# Shaping a minibinder against a MarR family regulator

The starting design is a 73-residue helical minibinder that lays its second and third helices against a bacterial MarR family transcriptional regulator.

Starting design: SREEYVREAEELLRDAPPDEAAEFLAEMIRYLRETGDYELAARLMIFVDEGAPPEEVLAELRRIAREMREELQ

Target: MREHIGPTPTPALCARFHRASELIGRRWTGAIIFVLLKSRCRFATLRDAIPDITDRMLCERLQELEQEGIVDRTVVPETPVRVEYALTRKGRALAAAVDAIVEWAHKWVEVDAPAAQPAKTRRLRRRA

Structure prediction before any mutation:
Amino acid sequence: MREHIGPTPTPALCARFHRASELIGRRWTGAIIFVLLKSRCRFATLRDAIPDITDRMLCERLQELEQEGIVDRTVVPETPVRVEYALTRKGRALAAAVDAIVEWAHKWVEVDAPAAQPAKTRRLRRRA
Amino acid sequence: SREEYVREAEELLRDAPPDEAAEFLAEMIRYLRETGDYELAARLMIFVDEGAPPEEVLAELRRIAREMREELQ
């Protein structure tokens, strides 16, 4: 009898998990959800909150998230007119998953120094 | 079709009153995003974020419609 070999089924990939992970794992998508979990946002506010995203990419990702029923876009007929983005009930349900990823990331993920930091404040500083 | 949309948009926007600016805005944003014109859609959304009054929103919508027409030619 082979040691510790019984009828061990091969793990099957859950199709729903696979689709969800590919959606959330697309570039920028997690960042957009993270920011909107804090508050509803206008487009420019959302873009400013996410370093290096382009206008085109943000618009495209928001369209995809709307199609998935995760984000709502509202045009508020006021003066001045406003366009706002917010998570749906489906989108807000991702909060627990996002929190778990954040907790995991704080323990296991290293990041580079903040990109595009300003030049040092004193360029003429004497070296010690 | 794109040609039909642009023609109708220019006609409707020409006489659009300021109190309908939000309705025209919502429709054009929907159209631009559905057709993959994400740069134009983002331009419009950023323009509105600056707090433009209804007349300026309508003017921007007319400019975008004209640009789309010129690209078809």
């Amino acid at each position: 009898m082979r040691e510790h070999i019984g009828p061990t089924p091969t793990p099957a990939l859950c199709a729903r998990f696979h689709r969800a992970s590919e959606l959330i794992g697309r570039r920028w998508t997690g960042a957009i959800i993270f920011v909107l979990l804090k508050s509803r946002c206008r487009f420019a506010t959302l873009r400013d909150a996410i370093p290096d995203i382009t206008d085109r990419m943000l618009c495209e990702r928001l369209q995809e998230l709307e199609q998935e029923g995760i984000v709502d876009r509202t045009v508020v007929p006021e003066t001045p007119v406003r366009v706002e983005y917010a998570l749906t009930r489906k989108g807000r349900a991702l909060a627990a998953a996002v929190d778990a990823i954040v907790e995991w990331a704080h323990k296991w993920v290293e990041v580079d120094a903040p990109a595009a930091q300003p030049a040092k404040t004193r360029r003429l500083r004497r070296r010690a | 079709s794109r040609e039909e949309y642009v023609r109708e948009a220019e006609e409707l926007l020409r006489d659009a009153p300021p109190d309908e600016a939000a309705e025209f805005l919502a429709e054009m944003i929907r159209y631009l995003r559905e057709t993959g014109d994400y740069e134009l859609a983002a331009r419009l959304m950023i323009f509105v974020d600056e707090g433009a009054p209804p007349e300026e929103v309508l003017a921007e919508l007319r400019r975008i419609a004209r640009e789309m027409r010129e690209e078809l030619q």

Binder helix 3 rests on the target's helices around F43, D55 and C59. Helix 2 runs from target Q63 past the strand residues R73 and V75 to a loop carrying P77, T79 and V81. All structures and binding effects here come from computation, and none has been measured. Each candidate is compared with its parent, the best design so far.

## 1. A22S and A52V

What happens when binder A22, which rests on target P77, becomes serine, and A52, which grazes target P80 and V81, becomes valine?

The pair is computed to be unfavorable, and no reliable bound arrangement emerges. A hydroxyl may suit the proline ring poorly, or valine may crowd the loop.

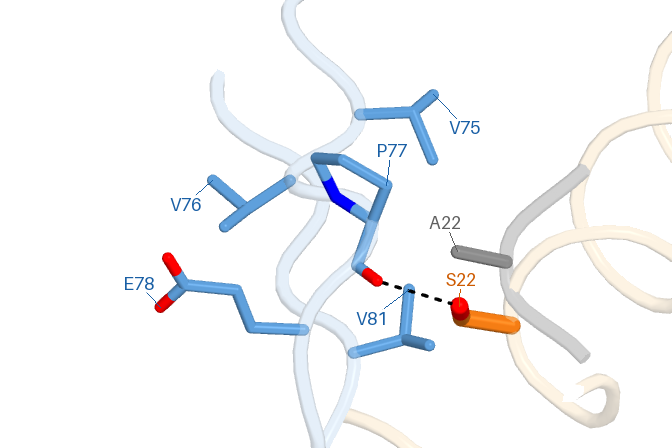
A22S near target V75, P77 and V81, with the old side chain gray, the new one orange and target residues blue. Dashes in these pictures mark polar contacts in a single prediction; only those that persist from model to model count as bonds in the text.

## 2. I46Y and P54M

Binder I46 lies against target F43 and D55, and P54 against target T79. How do tyrosine and methionine fare in their places?

They are computed to be strongly unfavorable, leaving the binder's placement uncertain. Tyrosine may be too bulky, and losing proline may loosen the start of helix 4.

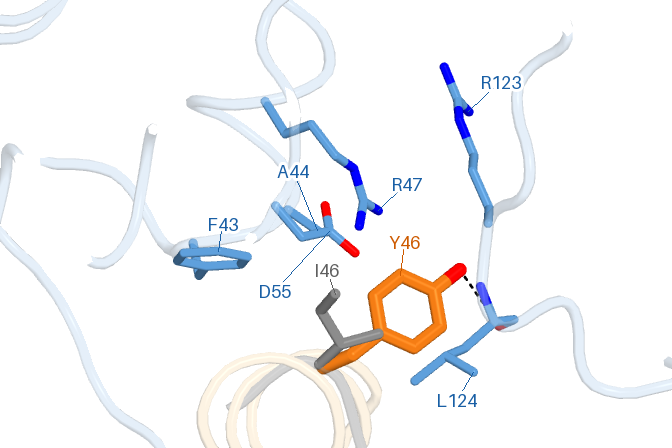
I46Y beside target F43, R47 and D55.

## 3. I46N and P53T

What if binder I46, on target F43 and D55, becomes asparagine instead, while P53, which has no lasting target contact, becomes threonine?

This candidate is computed to be favorable and becomes the parent. N46 stays against target F43 and hydrogen-bonds to R47 and D55. Binder T53 brushes target T79 and V81, and P54 now also meets V81. Giving the charged residues a polar partner probably helps, though neither change is tested alone.

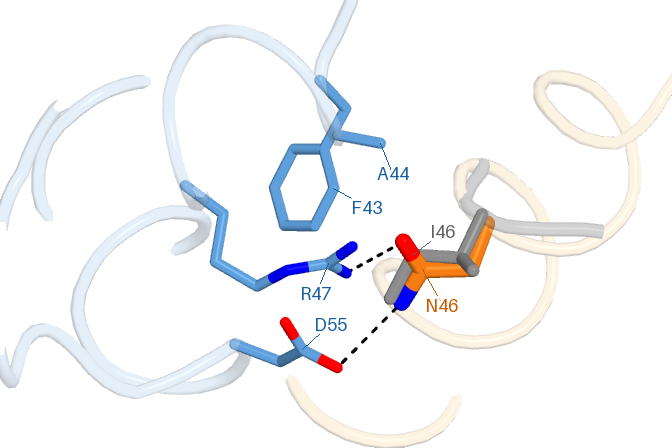
I46N beside target F43, R47 and D55.

## 4. L25M and Y38S

Binder L25 skims target V75, V81 and V83, while Y38 spreads across target R56, C59, E60 and Q63. What do methionine and serine do here?

The effect is computed to be highly unfavorable, with no dependable complex. Serine is probably too small to cover the surface under the ring, although methionine may contribute.

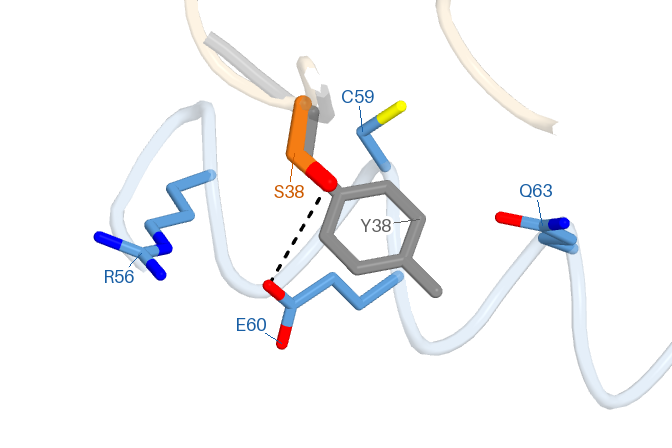
Y38S facing target R56, C59, E60 and Q63.

## 5. V48D and A52L

Binder V48 sits against target V81 and R82, and A52 now shares a backbone hydrogen bond with that V81. How does the loop receive aspartate and leucine?

Together they are computed to be very unfavorable, and the binder cannot be placed reliably. Despite the nearby arginine, burying a charge against valine is likely costly, and leucine might disturb the backbone pairing.

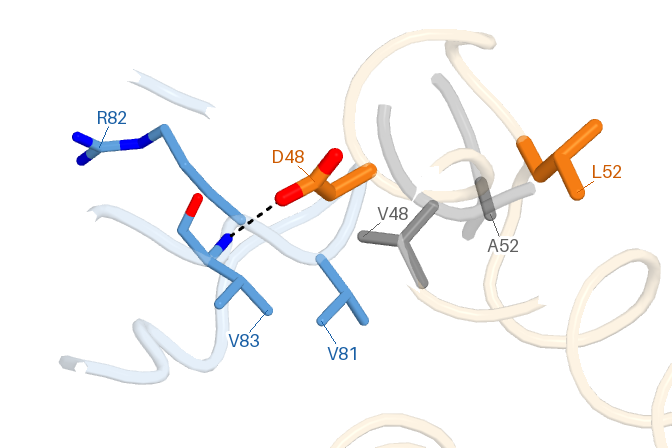
V48D and A52L alongside target V81, R82 and V83.

## 6. Y38A, V48Q and P54M

Binder Y38 covers the target helix around C59, V48 meets target V81 and R82, and P54 meets target T79 and V81. What follows when they become alanine, glutamine and methionine?

The trio is computed to be strongly unfavorable. No clear binding geometry results, plausibly because three packing contacts are altered at once.

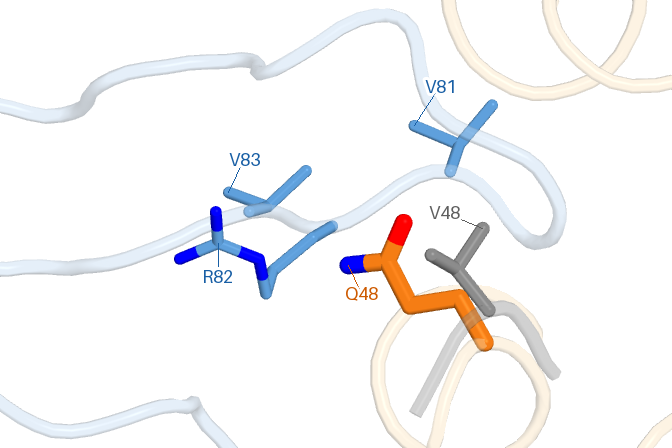
V48Q alongside target V81, R82 and V83.

## 7. Y38R and V48D

How do charges behave in place of binder Y38, on target R56, C59, E60 and Q63, and binder V48, on target V81 and R82?

This combination is computed to be markedly unfavorable, without a trustworthy pose. Arginine could pair with target E60 but may be repelled by R56, and aspartate again faces a nonpolar valine.

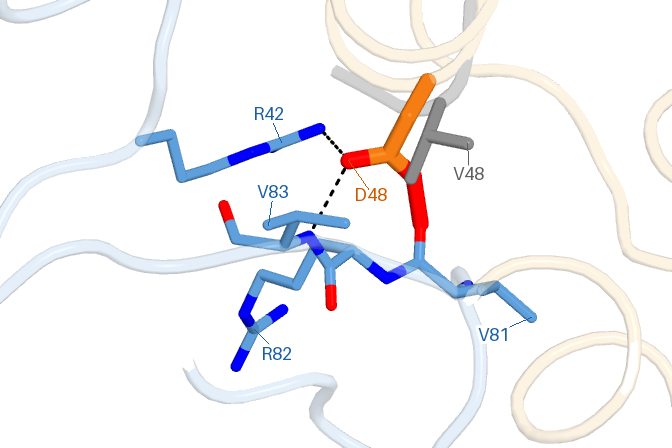
V48D near target R42, V81 and R82.

## 8. A26Y, R33L and Y38F

Binder A26 touches target V75. Binder R33 lies on target C59, hydrogen-bonds to Q63 and forms a salt bridge with E66, close to the positive R73. Binder Y38 covers target R56, C59, E60 and Q63. What comes of tyrosine, leucine and phenylalanine in their places?

The set is computed to be strongly favorable, and all three changes carry forward. Y26 lies on target R73 and V75, with a backbone hydrogen bond to R73. L33 keeps target C59 and Q63, while F38 keeps R56, C59 and E60. Binder L25, I29 and M45 all settle onto target V83, though M45 leaves C59. Broader nonpolar packing and less charge repulsion may outweigh the lost polar bonds, but no single change can take the credit.

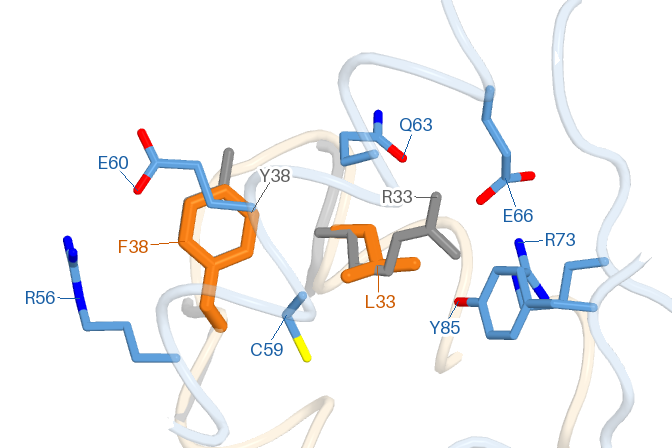
R33L and Y38F among target R56, C59, Q63, E66 and R73.

## 9. A22I and Y26P

Binder A22 contacts target V75 and P77, and Y26 engages target R73 and V75. How does helix 2 respond to isoleucine and proline?

The result is computed to be very unfavorable. I22 reaches target P77 and V81, but P26 retains only V75. Binder L25 and I29 leave target V83, and A52 loses its bond to V81. Proline, lacking an amide hydrogen, probably distorts the helix.

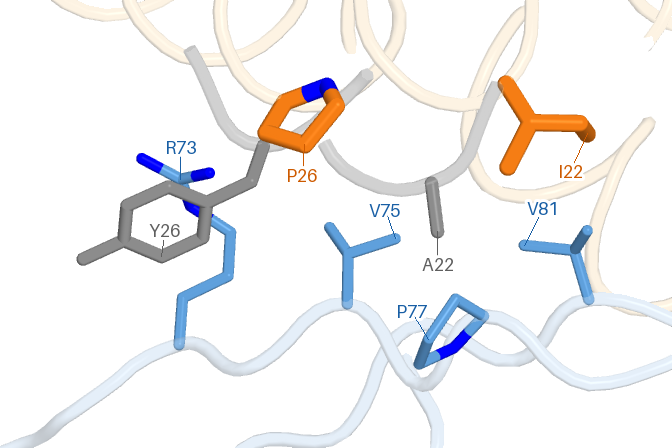
Y26P and A22I against target R73, V75, P77 and V81.

## 10. M45F and D49L

Binder M45 nestles among target F43, V83 and Y85, while D49 hydrogen-bonds to the backbone of target F43 and A44. What do phenylalanine and leucine bring?

These changes are computed to be highly unfavorable, and the pose becomes uncertain. Leucine's side chain cannot accept those hydrogen bonds, and a rigid ring may not fit where methionine bends.

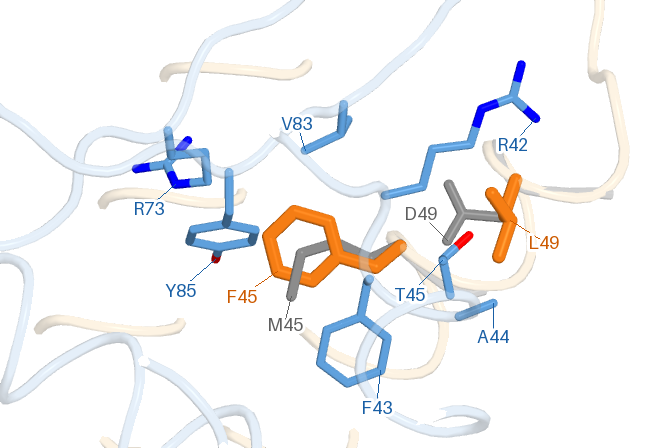
M45F and D49L, overlaid on the parent's pose, near target F43, A44, V83 and Y85.

## 11. L33F, F38K and A41Y

Binder L33 and F38 both press on the target helix at C59, which A41 only grazes. What if they become phenylalanine, lysine and tyrosine, respectively?

The candidate is computed to be strongly unfavorable and has no convincing placement. Two new rings may crowd the site, while lysine puts a positive charge near target R56.

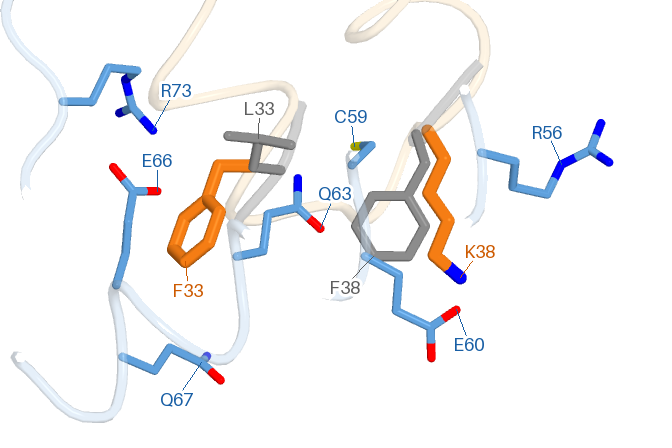
F38K and L33F facing target R56, C59, E60 and Q63.

## 12. L33V and A41V

How does valine serve at both binder L33, on target C59 and Q63, and binder A41, at the edge of C59?

The swap is computed to be unfavorable. V41 gains target C59, but V33 holds only Q63. Binder Y26 loses target R73, and L25 loses V83. Valine's shorter, branched shape may shift helix 2.

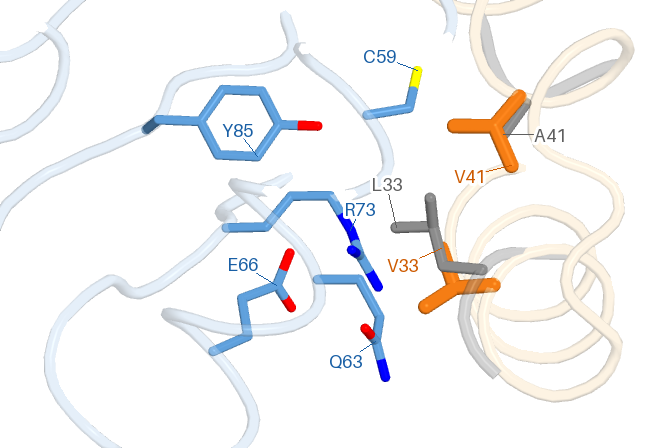
L33V and A41V near target C59, Q63 and R73.

## 13. E34K and T53E

Binder E34 lightly touches target Q63, and T53 now rests on target T79. What does altering charge at these margins do?

It is computed to be unfavorable. K34 still only skims target Q63, and E53 makes little contact with T79. That loosening may matter, but the contacts offer no fuller explanation.

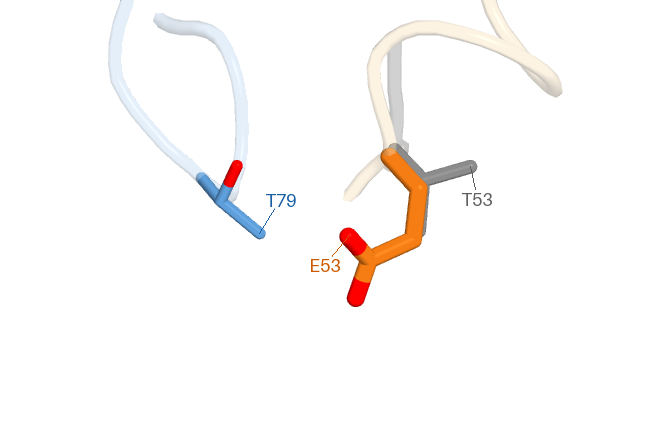
T53E beside target T79.

## 14. L25A and F38M

Binder L25 leans on target V75 and V83, and F38 on target R56, C59 and E60. How do alanine and methionine compare?

The pair is computed to be very unfavorable. M38 keeps the ring's partners and adds target Q63, but A25 has no lasting contact. Binder I29, T53 and P54 lose target V83, T79 and V81, respectively, suggesting that leucine helps seat this side of the interface.

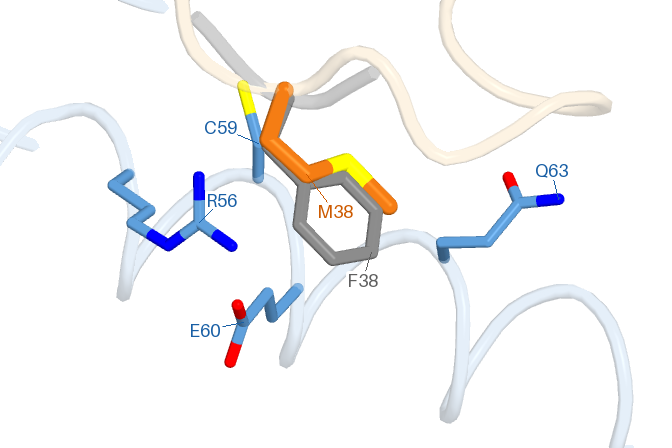
F38M facing target R56, C59, E60 and Q63.

## 15. E34V, F38K and A42G

Binder E34 brushes target Q63, F38 covers target R56, C59 and E60, and A42 tucks against target F43 and D55. What happens with valine, lysine and glycine?

The outcome is computed to be markedly unfavorable, with no reliable complex. Glycine and valine may weaken the helices, and lysine lacks the ring's flat face.

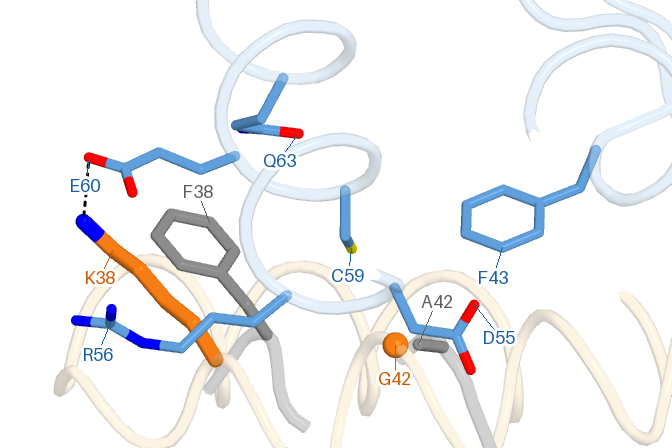
F38K and A42G near target F43, D55, R56 and E60.

## 16. F38L and A42Q

What if leucine replaces binder F38, on target R56, C59 and E60, and glutamine replaces binder A42, on target F43 and D55?

This pairing is computed to be strongly unfavorable. L38 loses target R56, while Q42 hydrogen-bonds to that residue's backbone and keeps D55 but leaves F43. Binder L33 also loses target C59, and M45 loses V83. The new bond apparently does not repay the lost packing.

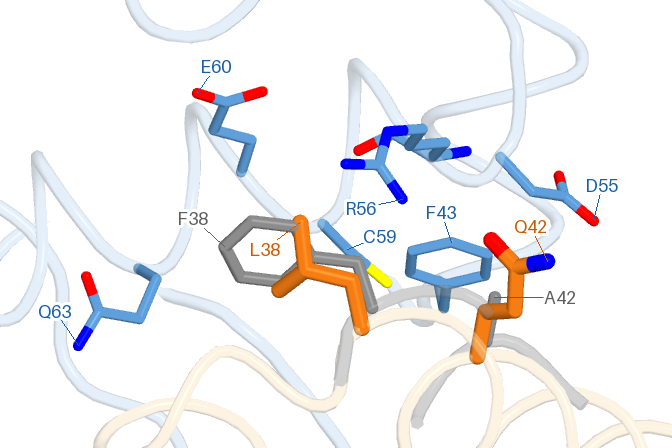
F38L and A42Q near target F43, D55, R56 and C59.

## What the predictions favor

The best design is candidate 8, which carries A26Y, R33L, Y38F, I46N and P53T. Its interface is confidently predicted, and it is computed to be far more favorable than the start.

Final design: SREEYVREAEELLRDAPPDEAAEFLYEMIRYLLETGDFELAARLMNFVDEGATPEEVLAELRRIAREMREELQ

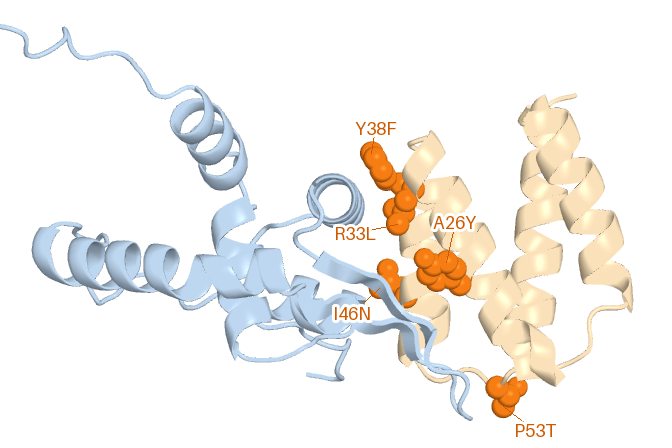
The final complex, with the target pale blue, the binder pale orange and changed side chains as orange spheres.

The predictions favor a broad, largely nonpolar binder face. L25, Y26 and I29 cover the target's strands, M45 sits among target F43, V83 and Y85, and leucine at 33 and an aromatic ring at 38 meet the helix around target C59. Small A42 fits beside target F43, while binder V48, A52, T53 and P54 hold the target's loop. Polar side chains are favored where they have partners: N46 with target R47 and D55, and D49 with the backbone of target F43 and A44.

The predictions argue against small, charged or other nonaromatic residues at binder position 38, polar ones at 48, proline at 26, trimming 25 or 33, and placing large rings at 41, 45 or 46. Because every candidate combines changes, these preferences for single positions remain inferences.